The target was the uncharacterized protein PST_2887 from Stutzerimonas stutzeri.

Target sequence: MKRVALQSSSLRSLGYDPEQQILEVEFSSGALYRYEAVPPEVVQALLEADSLGRHFNQVFKPQHYRYWRID

Starting minibinder: MSIEERALEYVRRRAREYREKGFRLLILMIEFEDEREQERVVAKLREMGPEPKPGFPSEEGKYPDMPPNPYIEVLELLPNQ

The two are predicted to dock like this:
Amino acid sequence: MKRVALQSSSLRSLGYDPEQQILEVEFSSGALYRYEAVPPEVVQALLEADSLGRHFNQVFKPQHYRYWRID
Amino acid sequence: MSIEERALEYVRRRAREYREKGFRLLILMIEFEDEREQERVVAKLREMGPEPKPGFPSEEGKYPDMPPNPYIEVLELLPNQ
């Protein structure tokens, strides 16, 4: 469980609505975010990644989709 | 209640929650204390068939000198209501 500060919260769940193209991300801290305009192929890459958390931080987040917090 | 039964109930509850929100897909990350618990839950989830999901134990830690905790990624397809 040793982690750097940016990894203090891990992913708990991801929910996706392909019609609205909304990706909802829940962290172990309880934080909830919704990313908008997320294409289905981007979500497919998350599903196929060796590590979901690594891919989210290293590939998904740098694409800077608009998001808001909903908790 | 056994760890595998608790995990199954958790998956089913979370799938209902996300289905009610209108989502079509859910991925849950579930961590375990050890590989024995992970193996039991993987076997149960496949046997009970809400959705066959591959278990993804951590192959390597993000820190090479320390192994990561065992976990699974559970994929649930949530059909339209």
């Amino acid at each position: 469980m040793k982690r750097v500060a940016l990894q203090s919260s891990s992913l708990r769940s991801l929910g996706y609505d392909p019609e609205q193209q909304i990706l909802e991300v829940e962290f172990s801290s309880g934080a909830l975010y919704r990313y908008e305009a997320v294409p289905p192929e981007v979500v497919q890459a998350l599903l196929e990644a060796d590590s979901l958390g690594r891919h989210f931080n290293q590939v998904f987040k740098p694409q800077h989709y608009r998001y808001w917090r909903i908790d | 209640m056994s760890i595998e039964e608790r995990a199954l109930e958790y998956v089913r509850r979370r799938a209902r929650e996300y289905r009610e929100k209108g989502f079509r897909l859910l991925i849950l990350m579930i961590e375990f204390e050890d590989e024995r618990e992970q193996e039991r839950v993987v076997a149960k989830l496949r046997e009970m068939g809400p959705e066959p999901k591959p278990g993804f134990p951590s192959e390597e830690g993000k820190y090479p000198d320390m192994p990561p905790n065992p976990y699974i990624e559970v994929l649930e397809l949530l059909p339209n209501q």

All structures and outcomes described here were computational predictions, and none was measured experimentally.

As long as R14H was included, the binder was predicted to fall far short of the starting design. R14, in the binder's first helix, had formed a salt bridge with target E26, and with histidine no reliable pose emerged. A shorter, mostly uncharged side chain probably could not sustain that pairing. The starting design remained the incumbent.

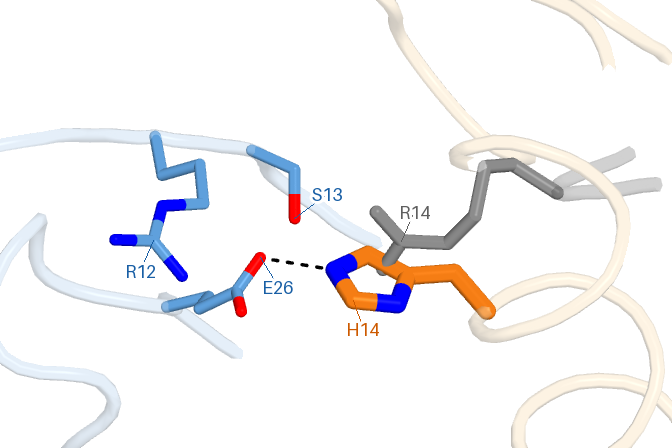
R14H beside target R12, S13 and E26, with the old side chain gray, the new one orange and target residues blue. Only one of the repeated predictions is pictured each time, with dashes for its possible hydrogen bonds; the text follows the consensus of the predictions, so the two can differ.

With L26M, the modelled binder held the target slightly more firmly, and this variant became the incumbent. In the binder's first strand, leucine had grazed target S13 and L14, whereas methionine grazed target L14 and G15. Binder Y18 gained packing against target S13 and L14, so the benefit may have been indirect.

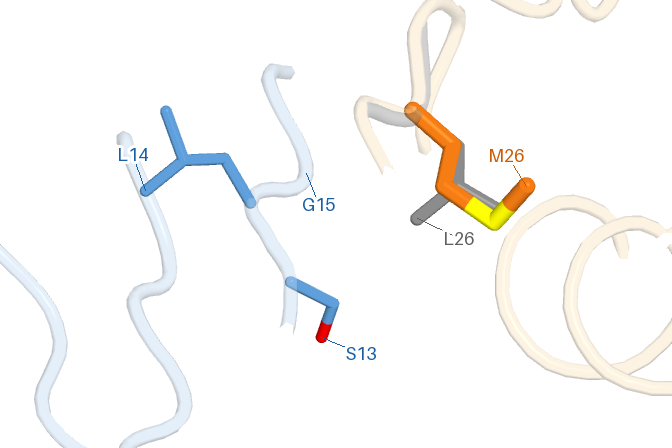
L26M beside target S13, L14 and G15.

I27V/M29V was predicted to be about neutral and was not kept. These first-strand positions retained their backbone hydrogen bonds to target L14 and R12, respectively. Binder V27 no longer reached target L47 but still rested against target L14 and L52, while binder V29 preserved packing with target L11 and R12. Valine, which suits strands, apparently sufficed at both sites.

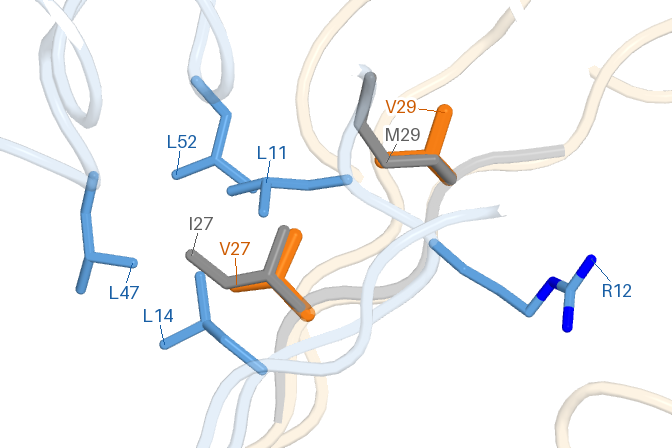
I27V/M29V beside target L11, R12, L14, L47 and L52.

As long as it carried L25F/Y63T, the binder was expected to underperform the incumbent by a wide margin. First-strand L25 had paired with the backbone of target Y16 and packed against target Y16 and L47, while binder loop residue Y63 had lain against target R54. The variant could not be placed with confidence. Crowding by phenylalanine, loss of the tyrosine ring, or both may have been responsible.

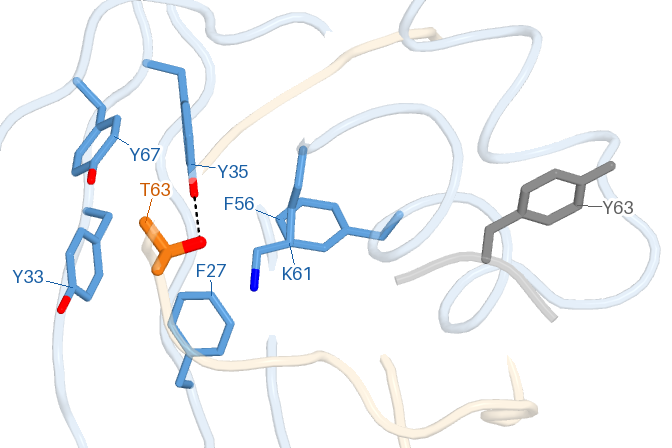
Y63T, with the old binder superimposed on the new pose, near target F27, Y33, Y35, F56, K61 and Y67.

With Y18L/P64S, the predicted hold on the target was far weaker. Y18, in the binder's first helix, had hydrogen-bonded to target S13 and covered target S13 through G15; leucine only brushed target L14. In the binder's loop, serine lost the proline's faint contacts, and the overall pose shifted. Removing the tyrosine's ring and hydroxyl seemed the likelier cause, although it was not tested alone.

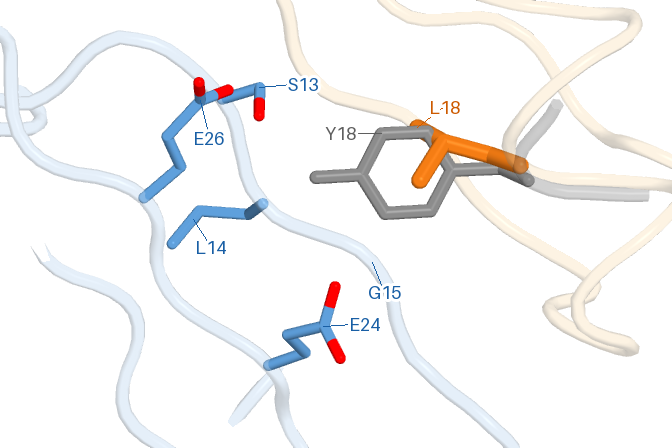
Y18L beside target S13, L14, G15, E24 and E26.

I27V/M29V/M66E was favorable in the prediction and became the incumbent. The valines behaved as before. Binder loop residue M66 had only skimmed the target, whereas glutamate formed a hydrogen bond with target S51 and a salt bridge with target R54. Binder P64 and L75 also gained contacts with target S9 and L47, respectively. Because the valines alone had been neutral, the gain in this background was attributable to M66E, plausibly through charge pairing.

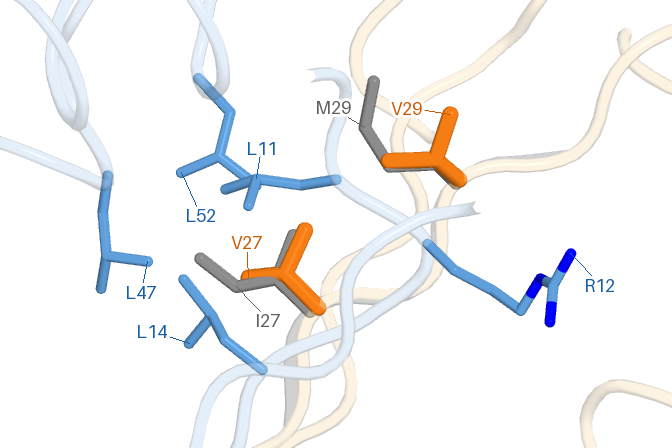
The I27V/M29V portion of the variant beside target L11, R12, L14, L47 and L52.

As long as F32Q/E73T was present, the binder was predicted to trail the incumbent. E73, in its third strand, had packed against target L52 and hydrogen-bonded to that residue's backbone. Threonine made no lasting contact, nor did either residue at binder loop position 32. The pose shifted, and binder V27 and V29 lost some packing. Threonine was perhaps too short to reach, though a contribution from F32Q could not be excluded.

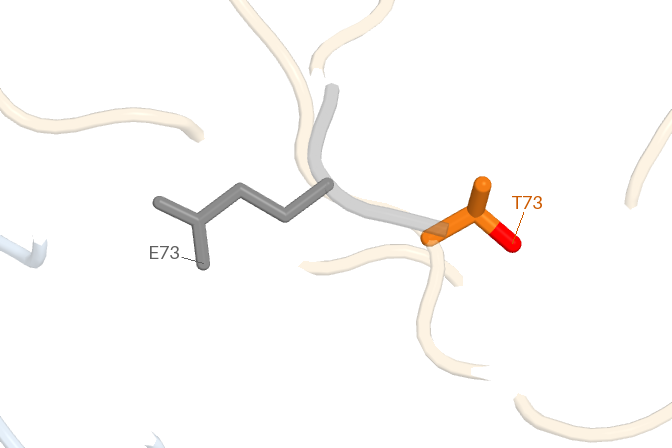
E73T, with the old binder superimposed on the new pose and no target residue close enough to draw.

With L75P/E76V, the modelled binder held the target about as firmly, and the incumbent stood. In the binder's third strand, proline reduced packing against target L47 to a glancing contact, and position 76 engaged the target neither before nor after. A few contacts elsewhere also lapsed, at little apparent cost.

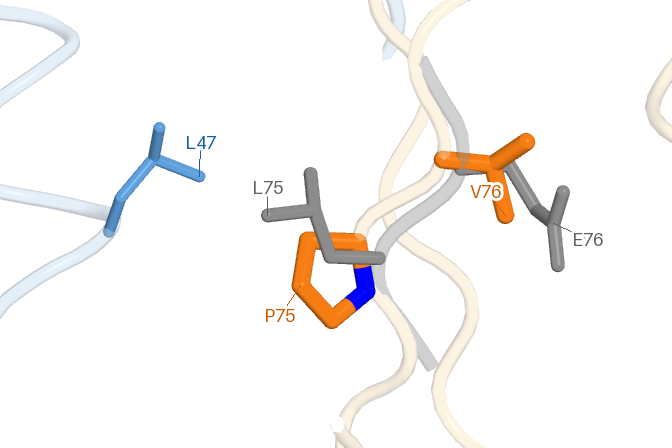
L75P/E76V with target L47.

The computed effect of P50Y/L75P was favorable, and both changes were carried forward. Binder loop position 50 made no persistent target contact with either side chain. Proline again barely reached target L47, and binder P64 lost its backbone hydrogen bond to target S9. The contacts did not explain the improvement.

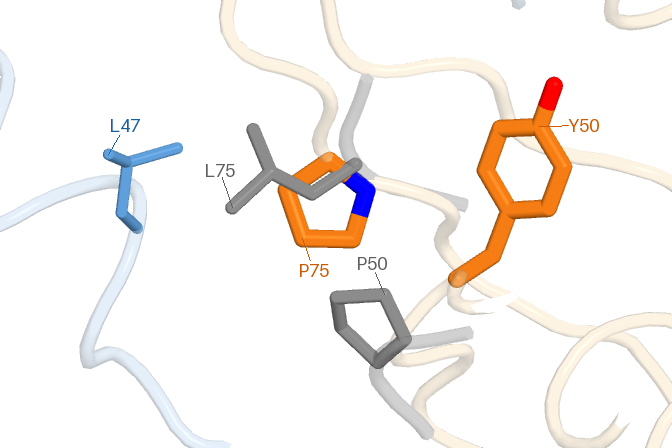
P50Y/L75P with target L47.

As long as M26I/K53W was included, the binder was expected to underperform the incumbent. Isoleucine gained a backbone hydrogen bond with target L14 and packing that extended to target V43 and L47. However, tryptophan in the binder's second strand lost the lysine's hydrogen bonds to the backbone of target L47 and A49. Binder L25 also lost its backbone bond with target Y16, and binder R24 its salt bridge with target E19. Closer packing at one position may have unsettled its neighbors, but the changes were not separated.

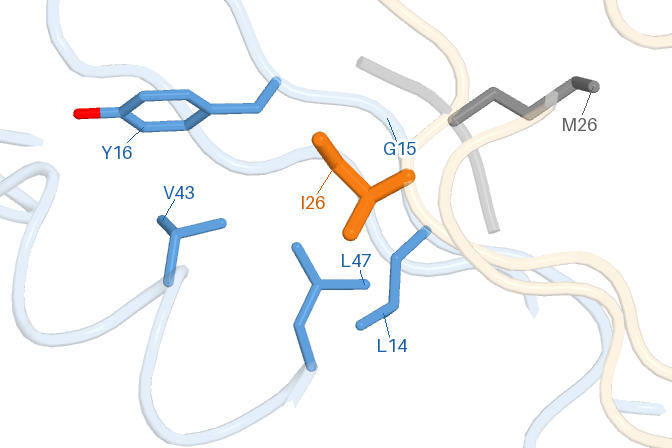
M26I beside target L14, G15, Y16, V43 and L47.

With K53F/P64A, the predicted grip was essentially unchanged, and neither change was retained. Phenylalanine gave up the lysine's hydrogen bonds, while alanine gained one through its backbone to target S8. Binder Y63 moved from target R54 to target K2, and binder E66 lost its salt bridge. New contacts may have offset the losses.

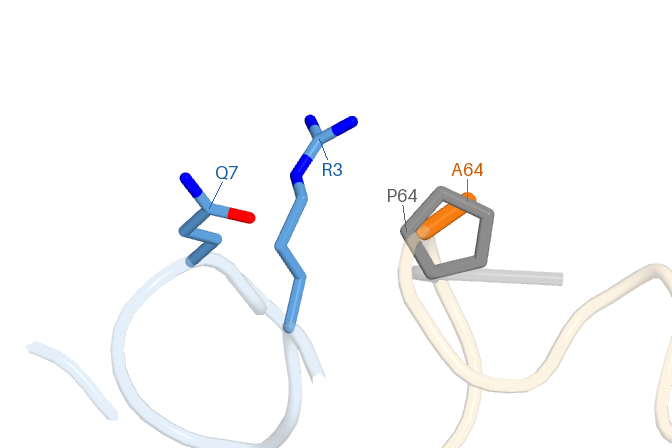
P64A beside target R3 and Q7.

E76V alone had no appreciable computed effect and was not kept. Neither glutamate nor valine at this third-strand position of the binder made stable contact with the target, consistent with its charge mattering little to the interface.

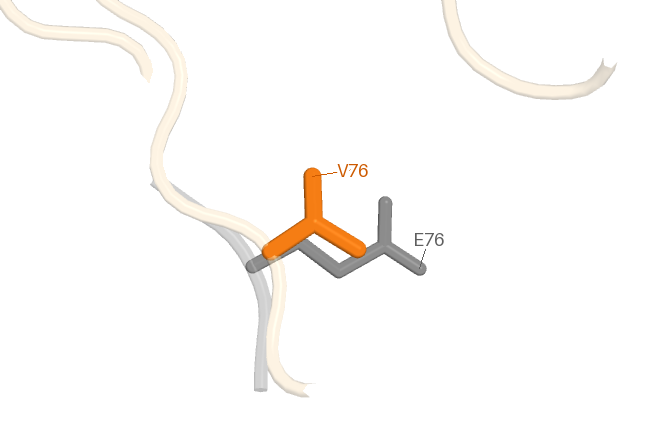
E76V, with no target residue near enough to draw.

As long as it carried V29W/P64Y/D65L, the binder was predicted to lag far behind the incumbent. Tryptophan kept the backbone bond with target R12 and spread onto target S13, L14 and L52. In the binder's loop, position 64 traded target Q7 for target L52, and position 65 lost its packing with target G53 and N57. The pose shifted, and binder Y63 left target R54. The bulky indole may have displaced the binder, although the loop changes could also have done so.

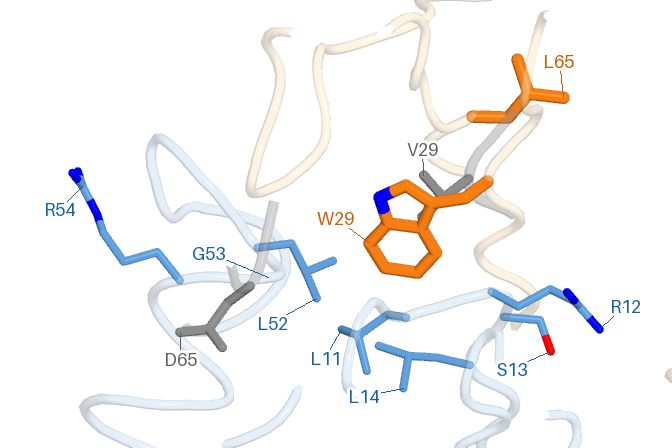
V29W/D65L with target L11, R12, S13, L14, L52, G53 and R54.

With R24Y/V29Y, the modelled binder held the target far less firmly. Both first-strand tyrosines preserved their predecessors' backbone bonds and packing, but the arginine's salt bridge with target E19 disappeared. Binder L25 lost its backbone bond and packing with target Y16, and binder K21 approached the like-charged target R34. This suggested strained strand pairing, possibly again from a large ring at binder position 29, though neither change was isolated.

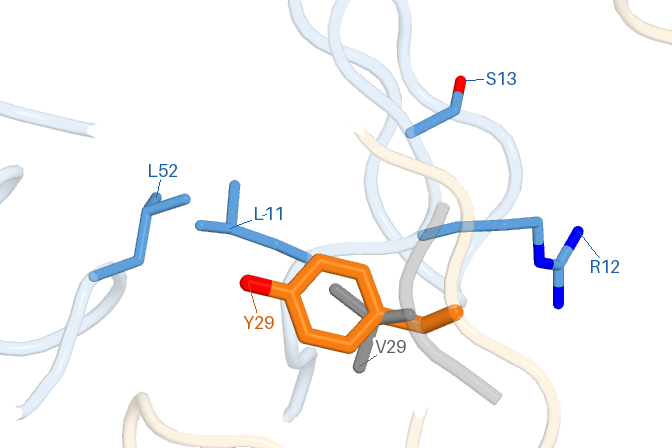
V29Y beside target L11, R12, S13 and L52.

V27M/P75Y was roughly neutral in the prediction, leaving the incumbent in place. Both larger side chains packed against target L47, and tyrosine also hydrogen-bonded to its backbone. Binder E73 meanwhile lost its hydrogen bond to target L52, which may have cancelled any benefit.

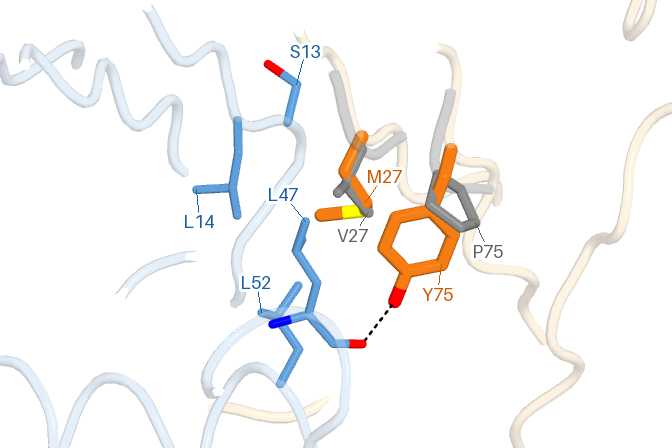
V27M/P75Y beside target S13, L14, L47 and L52.

As long as D65T/E66D was included, the binder was expected to outbind the incumbent slightly, and the pair was adopted. In the binder's loop, threonine replaced packing against target G53 and N57 with a hydrogen bond to the latter. Aspartate kept the salt bridge with target R54 but not the hydrogen bond to target S51, and binder P67 gained packing with target S10. A neutral polar residue beside a short acid may have fitted this surface a little better.

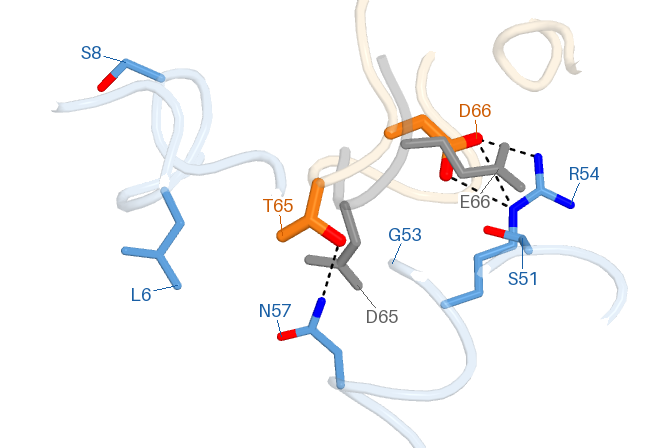
D65T/E66D with target L6, S8, S51, G53, R54 and N57.

With K53H, the binder was predicted to hold the target about as firmly, and the change was not kept. The second-strand lysine had hydrogen-bonded to the backbone of target A49, whereas histidine made no sustained contact. As with the phenylalanine variant, this suggested that the lysine was dispensable, and that its lost bonds alone were unlikely to explain the decline with M26I/K53W.

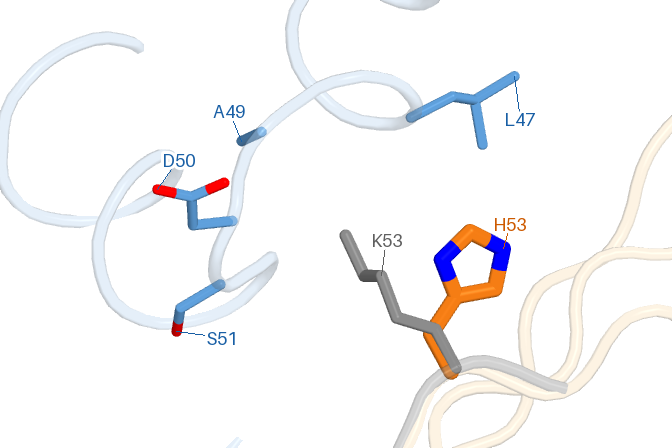
K53H beside target L47, A49, D50 and S51.

The best design overall carried L26M/I27V/M29V/P50Y/D65T/M66D/L75P relative to the start. It ranked far above the starting design in the predictions, and its interface was modelled with confidence.

Final sequence: MSIEERALEYVRRRAREYREKGFRLMVLVIEFEDEREQERVVAKLREMGYEPKPGFPSEEGKYPTDPPNPYIEVPELLPNQ

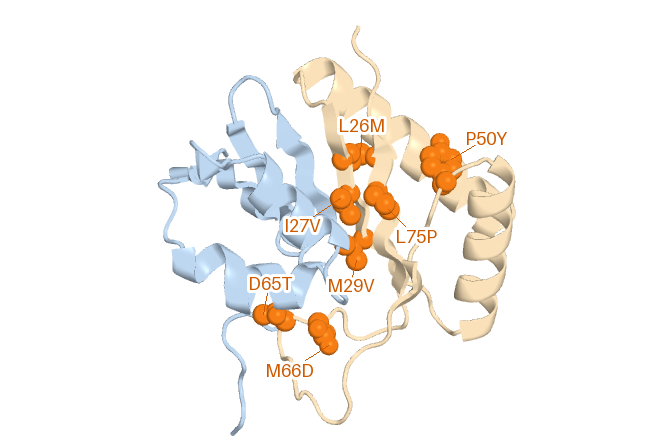
The final complex, with the target pale blue, the binder pale orange and side chains that differ from the start as orange spheres.

Taken together, the predictions favored a binder strand whose positions 24, 25, 27 and 29 paired with the backbone of target Y16, L14 and R12, while aliphatic side chains met target L11, L14, L47 and L52. Leucine suited binder position 25; valine, isoleucine or methionine suited 27; and valine or methionine suited 29. Alongside this strand, the favored designs laid aromatic Y18 and F23 over target S13 through D17 and paired basic R14 and K21 with target E26 and E24, respectively. They also offered an acid at binder position 66 and the ring of Y63 to target R54, a small polar residue at 65 to target N57, and E73 to the backbone of target L52. Binder positions 53, 75 and 76 appeared comparatively tolerant.

The most clearly disfavored single change in the binder was R14H. Aromatic residues at binder positions 25 or 29, isoleucine at 26, and replacement of R24, Y18, Y63 or E73 also accompanied weaker predicted binding, although each occurred only in combination. Overall, the predictions favored preserving strand pairing and complementary charges over adding bulk for extra contacts.